Editing a helical minibinder against a Myxococcales DUF4382 protein

The target is a DUF4382 domain-containing protein from a Myxococcales bacterium, possibly just one domain of it: MFAGALALALAPGCDGGDGDDGTSTSATGAPENPDPHVRFSGPVDLLDLCGVIGATNVYVRAERVGCIGSPPAPCTLPSMPTPIVGETAGCPSAATAKRMTVDVEAPGKYQVAAVTITESGTQELCYGVAGESVVEVSAAAIEAREEIAAEPLVGPCPEP

The starting binder has 64 residues: SPFSDRELRRRLKRVKDLLMDAYVRGEMTLAGARAKLERFLEVHDVPWLQPVVEAHMREIAASR

Backbone model:
């Protein structure tokens, strides 16, 4: 009989008496990335996706769907773009919700989604800024290491 | 609950939209979708949102 293995997954309190990661870790807990980048972040409702939808895993991803700054440099998108995979969470999760991130390192127009993997297939939940799913990332934003907070939209990302 | 009623309704609607997309693609049944929406009510202890689940189910059923 397997019982309670997941409940053993945390050693929460023994070291928690200090500031818990109280040394100079990122305030969000997100991985450090020393390279020039833009970081998208958005709330992921892990209780809903893991506990209600029944996902086994959830990750965030960015997909470059357009170019910017084309003149004078040409910009082409590959016919089969490879998504940029960011943070991943397994299910079940101890956290009910988590801000999850994905970093992009090239200028462009991006769509960001949380991707759920279930026994029946994969689903996307699109994220956007001010209701827009396509988010422009300039070279200046990358150099400045800007962070962009995105919010869930409705359904998968629309076609660009 | 740490979430307001407004926020829970918003989250429930997002769950409904995921289920409706799966239903339209033939990857979810109406019974399965209802079970998951009712699971939401159980997980969040919000049984008074059952009328919202019924409205969402009518929308899902009409999407085909």
């Amino acid at each position: 009989m397997f019982a309670g293995a997941l409940a053993l997954a945390l050693a929460p309190g023994c070291d928690g008496g200090d500031g818990d990661d109280g040394t100079s870790t990122s305030a969000t807990g997100a991985p450090e990335n020393p390279d020039p980048h833009v970081r998208f972040s958005g709330p992921v409702d892990l209780l809903d996706l893991c506990g209600v939808i029944g996902a086994t895993n959830v990750y965030v991803r960015a997909e470059r769907v357009g170019c910017i700054g084309s003149p004078p440099a040409p910009c082409t998108l590959p016919s089969m773009p490879t998504p940029i995979v960011g943070e991943t969470a397994g299910c079940p999760s101890a956290a009910t919700a988590k801000r999850m991130t994905v970093d992009v390192e090239a200028p462009g127009k991006y769509q960001v989604a949380a991707v759920t993997i279930t026994e029946s297939g994969t689903q996307e939940l699109c994220y956007g800024v001010a209701g827009e799913s396509v988010v422009e990332v300039s070279a200046a934003a990358i150099e400045a290491r800007e962070e962009i907070a995105a919010e869930p939209l409705v359904g998968p990302c629309p076609e660009p | 609950s740490p979430f307001s009623d407004r926020e829970l309704r918003r989250r429930l609607k997002r769950v409904k939209d995921l289920l409706m997309d799966a239903y339209v693609r033939g990857e979810m049944t109406l019974a399965g979708a209802r079970a998951k929406l009712e699971r939401f009510l159980e997980v969040h202890d919000v049984p008074w949102l059952q009328p919202v689940v019924e409205a969402h189910m009518r929308e899902i059923a009409a999407s085909r």

The site on the target includes acidic D45 and D48, nonpolar L47, V52 and I53, a strand carrying Q123, and loops around S120 and V154. Two binder helices face it, the first running from the acidic pair toward Q123 and the second lying beside L47 through I53. All structures and binding effects here are computed by a prediction model rather than measured. Each design is made from, and compared with, the best sequence so far, called the parent sequence.

The first design carries F40R and is predicted to bind far worse. In the parent sequence, F40 on the binder's second helix rests against target D48 and V52. The variant cannot be placed reliably, so its contacts are unknown. Arginine might pair with an aspartate, but it probably makes a poor substitute for a flat, nonpolar ring beside V52.

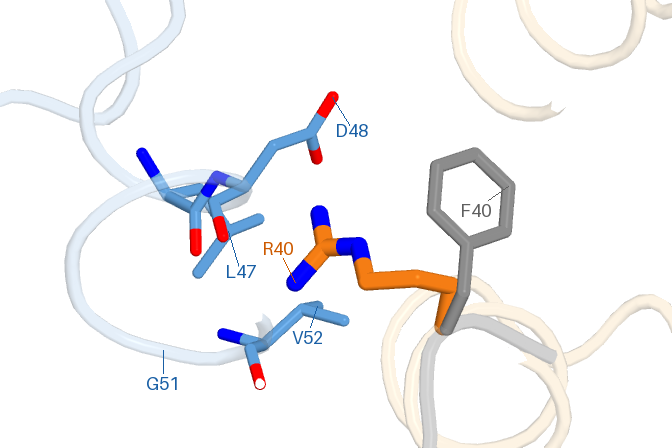
F40R laid onto the parent's pose near target L47, D48, G51 and V52, with the old side chain gray, the new one orange and target residues blue. Throughout, dashed lines are the polar contacts of just the one model drawn; the text counts only contacts that most of the models share.

With E27D, predicted binding is about the same. This residue lies in the loop between the binder's helices and only grazes target S120, before and after. The edit shortens the side chain while keeping its charge, and the parent sequence stays.

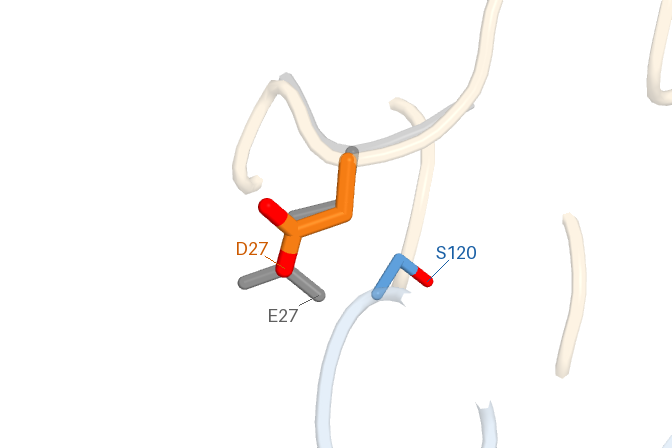
E27D beside target S120.

E27Q, at the same position, is predicted to be helpful. Glutamine also just brushes target S120, so contacts do not explain the gain. Since both acids perform alike and the neutral amide does better, shedding negative charge near an acid-rich target may be the reason. Q27 enters the parent sequence.

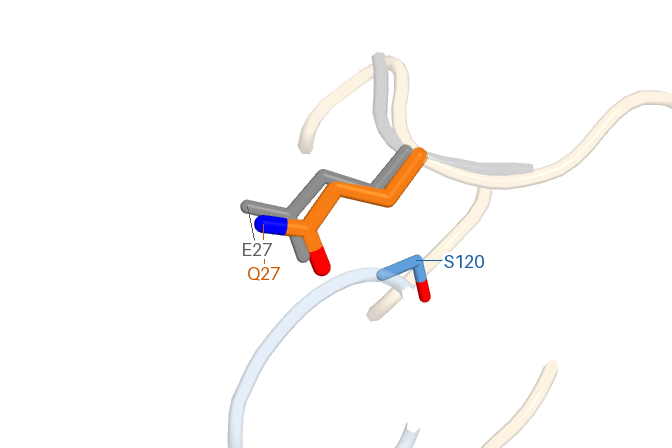
E27Q beside target S120.

Next comes L19R/A22M, and computed binding goes down sharply. Both positions are on the first helix, where L19 leans on target I53 and A22 hardly reaches Q123. No trustworthy complex emerges for the variant. A charge against nonpolar I53 is a plausible cause, but the two edits cannot be judged separately.

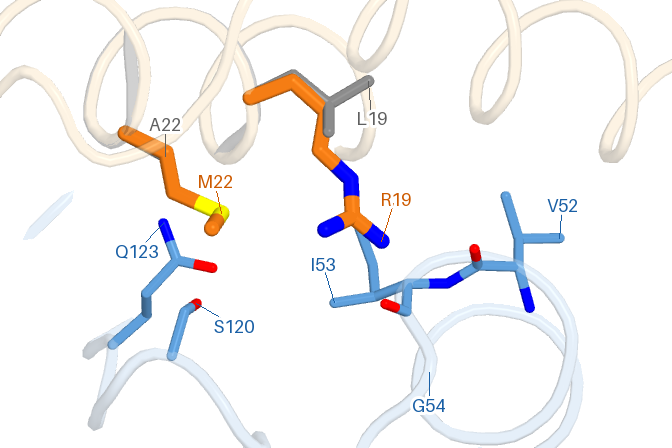
L19R/A22M laid onto the parent's pose near target V52, I53, S120 and Q123.

The edit R11Y is predicted to be very harmful. In the parent sequence, R11 on the first helix lies along target D45 and forms a salt bridge with D48. The tyrosine variant has no dependable binding geometry. Its neutral ring cannot make a salt bridge, which suggests that this acidic patch needs a positive partner.

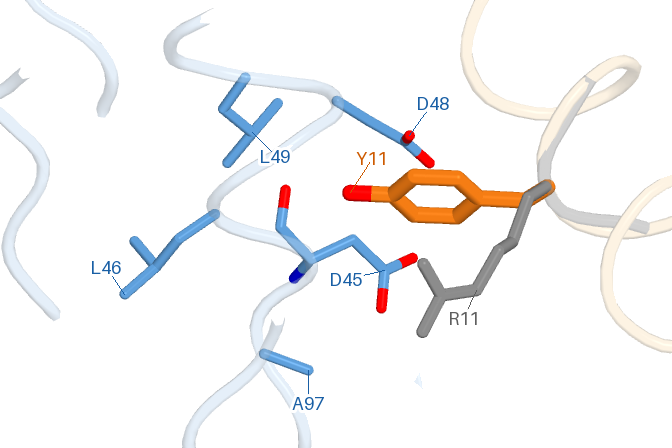
R11Y laid onto the parent's pose near target D45, D48 and L49.

For K13L/A22Q, the modelled interaction gets stronger. On the first helix, K13 had no steady target contact, and L13 only skims V154. Q22 reaches farther than alanine, lying against target Q123 and hydrogen bonding to it. Binder L18 gains packing with Q123 and binder D21 gains a hydrogen bond to it, while D17 loses touch with target V154 and V43 with target V52. The richer network around Q123 is an appealing explanation, though neither edit is tested alone. Both are carried forward.

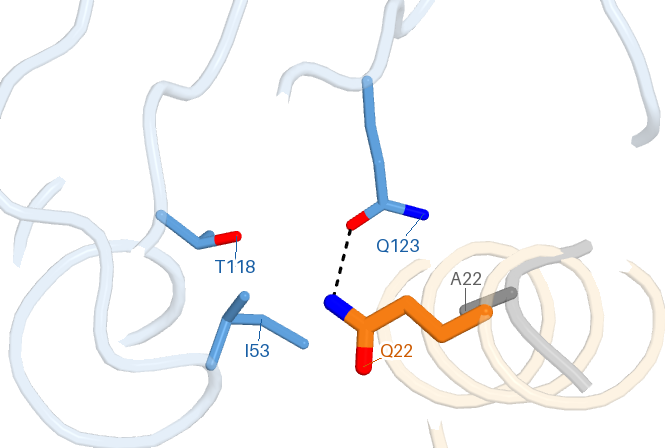
A22Q, from K13L/A22Q, with target I53, T118 and Q123.

A design with L18Y is predicted to bind much worse. L18, on the first helix, nestles against target I53 and Q123 and also has a backbone hydrogen bond with Q123. The model cannot settle on a placement for the variant. The larger, rigid ring probably fits badly in a space that suits leucine.

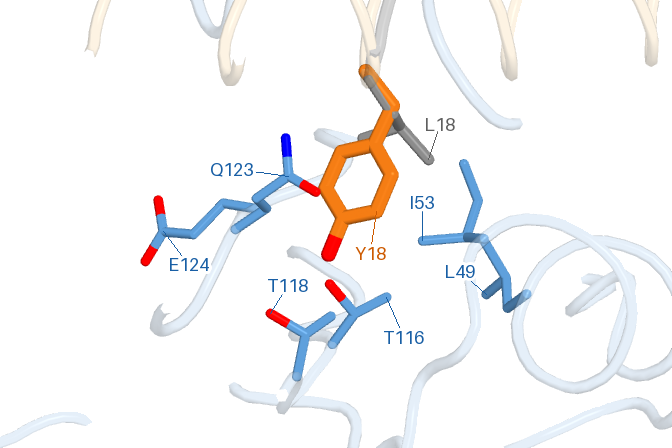
L18Y laid onto the parent's pose among target L49, I53, T116, T118 and Q123.

After Q22E, predicted binding is weaker. The glutamate still lies against target Q123, but its hydrogen bond now goes to S120 instead. Glutamine can both donate and accept hydrogen bonds, whereas a charged glutamate only accepts them. Losing the bond to Q123, adding negative charge, or both may account for the drop, and Q22 stays.

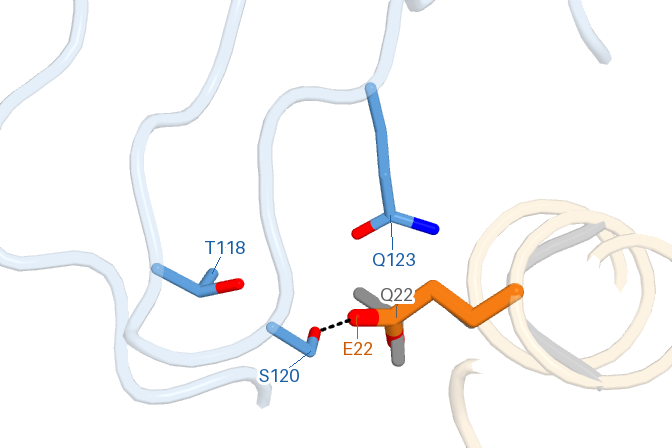
Q22E with target T118, S120 and Q123, the old binder laid onto the new pose.

One position earlier, D21E is predicted to improve binding. Aspartate already hydrogen bonds to target Q123; glutamate keeps that bond and also lays its longer side chain against the same residue. The charge is unchanged, so the benefit probably comes from reach and closer packing. E21 joins the parent sequence.

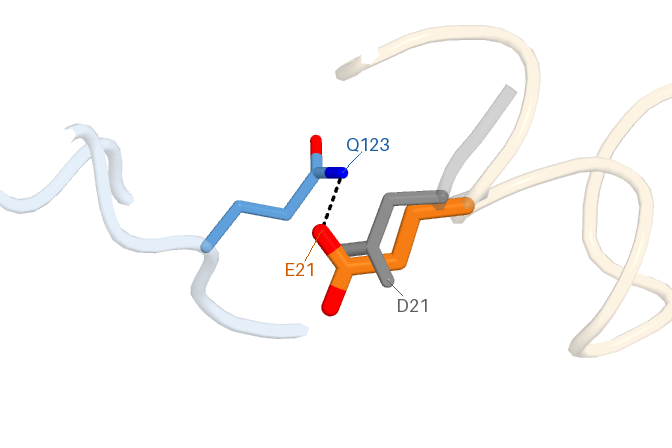
D21E beside target Q123.

V43I is predicted to be harmless, with no clear gain. Valine on the second helix touches target L47, and the slightly larger isoleucine touches G51 as well. An extra contact need not raise predicted binding, and the parent sequence keeps valine.

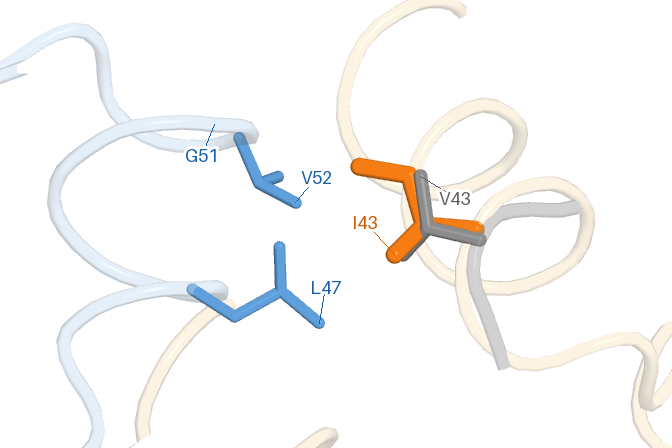
V43I with target L47, G51 and V52.

With Q22Y, the modelled interaction gets weaker. Glutamine's hydrogen bond to target Q123 gives way to tyrosine bonds with the T116 side chain and the backbones of T116 and G121, and the ring lies across T118 and G121 through Q123. Binder L18 gains contact with target T116, and binder Q27 with S120 and G121. However, binder L18 and E21 lose their hydrogen bonds to Q123, and binder R25 loses its bond to the T122 backbone. The ring seems to win its contacts at the expense of a more useful network. Like glutamate here, it gives up the direct bond to Q123.

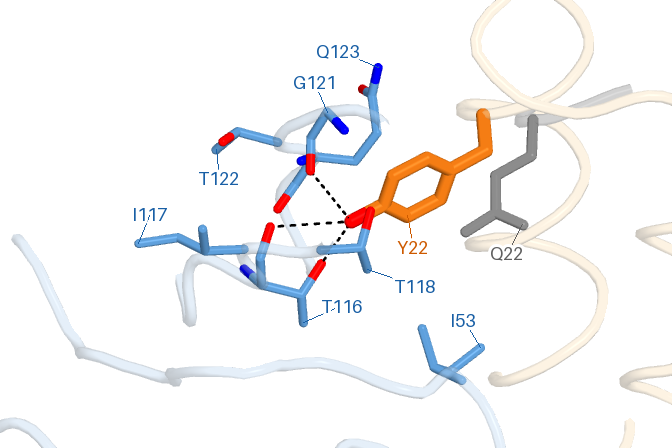
Q22Y with target T116, T118, G121, T122 and Q123.

The pair D17R/A33S leaves computed binding essentially unchanged. On the first helix, D17 is only marginally in touch with target G155, whereas R17 rests on V154, and binder R14 picks up contacts with L153 and V154. Position 33, on the second helix, has no steady target contact with either residue. Swapping an acid for a base and touching more of this loop bring no net gain in this pair, so neither edit is kept.

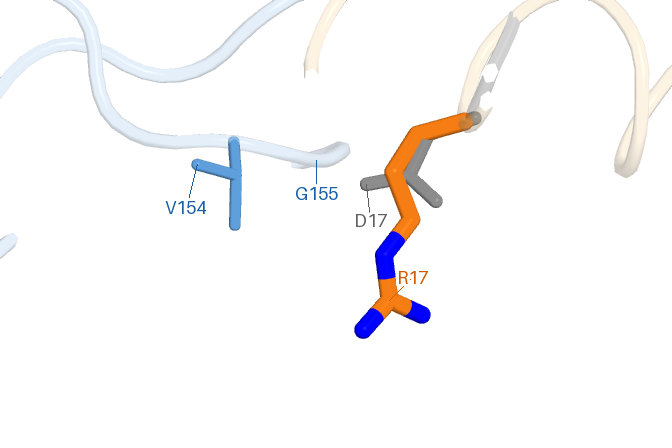
D17R, from D17R/A33S, near target V154 and G155.

Computed binding falls steeply with L18E. Leucine's fit against target I53 and Q123 is again replaced, and the variant yields no credible complex. A carboxylate is probably costly to bury beside I53. Together with the tyrosine result, this suggests that position 18 needs both nonpolar character and moderate size.

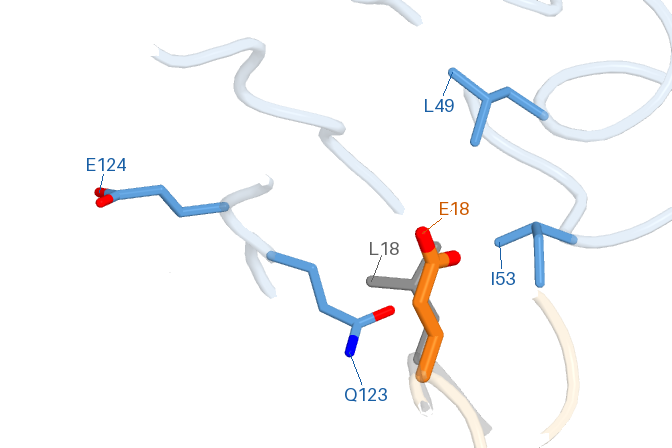
L18E near target L49, I53, Q123 and E124.

For K36I, predicted binding is far weaker. In the parent sequence, K36 on the second helix hydrogen bonds to the backbone of target V52; isoleucine merely rests against that residue. Binder D17, E21 and V43 gain contacts with target V154, P156 and V52, respectively. Meanwhile binder V15 loses target D48, L19 loses I53, and E21 loses its hydrogen bond to Q123. These scattered changes suggest that the lysine helps seat the whole binder, which a short nonpolar side chain cannot do.

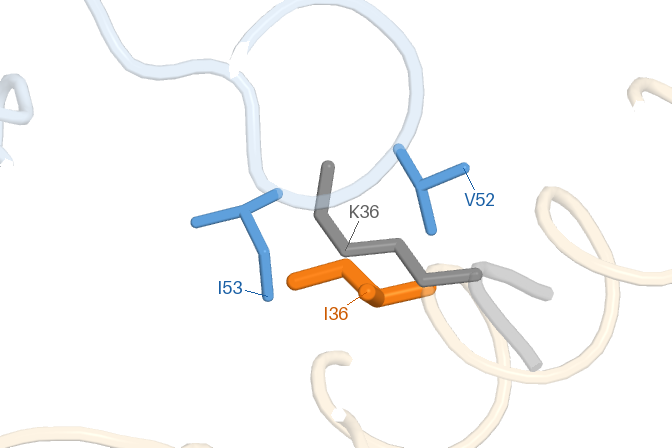
K36I with target V52 and I53.

V43I/P47A makes no appreciable difference to predicted binding. This time isoleucine touches just target L47, as valine does. Binder position 47, in a loop after the second helix, has no steady target contact as proline or alanine. The result agrees with V43I alone, and neither edit is adopted.

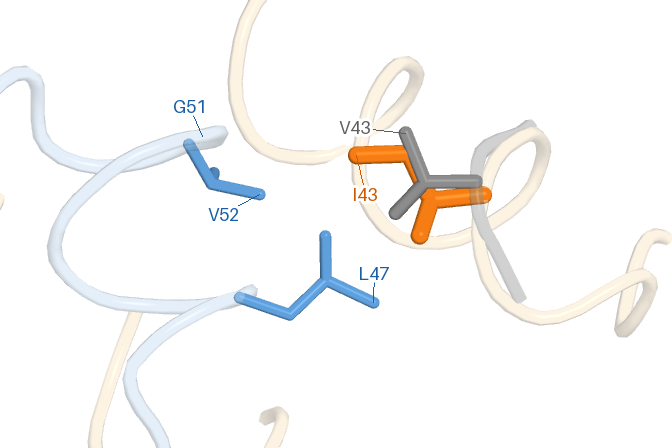
V43I, from V43I/P47A, with target L47, G51 and V52.

With R39K, the modelled interaction holds about steady. Arginine on the second helix hydrogen bonds to the backbone of target G51, while lysine only grazes G51 and V52. That bond appears dispensable, at least when the positive charge remains. The parent sequence keeps R39.

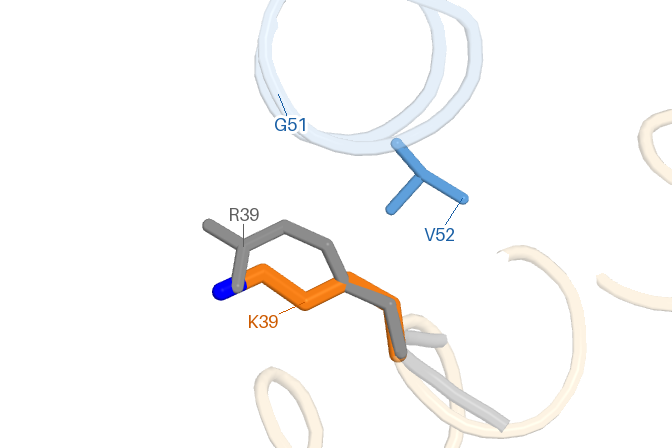
R39K with target G51 and V52.

The best design overall carries K13L/D21E/A22Q/E27Q and is predicted to bind far better than the start: SPFSDRELRRRLLRVKDLLMEQYVRGQMTLAGARAKLERFLEVHDVPWLQPVVEAHMREIAASR

Its interface is modelled with confidence. In this complex, binder L13 rests against target V154, and binder Q27 touches S120 and hydrogen bonds to its backbone, although both contacts were faint when the edits were introduced.

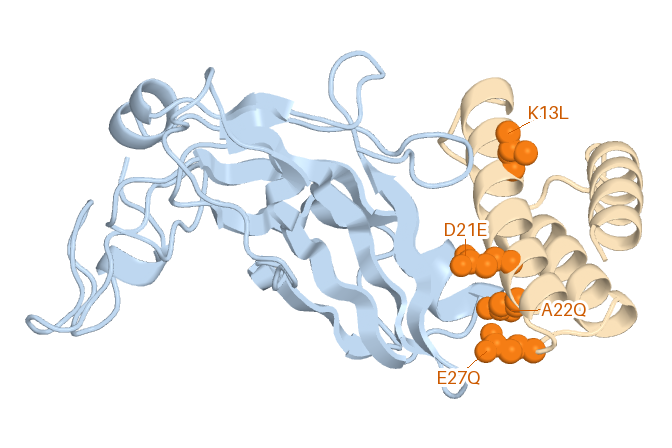
The whole final complex, with the target pale blue, the binder pale orange and the side chains that differ from the start as orange spheres.

For this target, the predictions favor a positive residue at binder position 11 facing D45 and D48, leucine at 18 against I53 and Q123, phenylalanine at 40 against D48 and V52, and lysine at 36 reaching the V52 backbone. Leucine at 19 is probably worth keeping too, though it is changed only in a pair. Binder R14 and H44 also bond to the acidic patch but are untested.

Around target Q123, the predictions favor glutamate at binder position 21 and glutamine at 22, with a neutral amide at 27 near S120. L13 comes with Q22, and its own contribution is unknown. Conservative changes at 39 and 43 are tolerated without predicted benefit. The changes to avoid are a charge at 18 or 40, tyrosine at 11, 18 or 22, an acid at 22 or 27, and isoleucine at 36, along with extra contacts that come at the cost of the hydrogen bonds to Q123.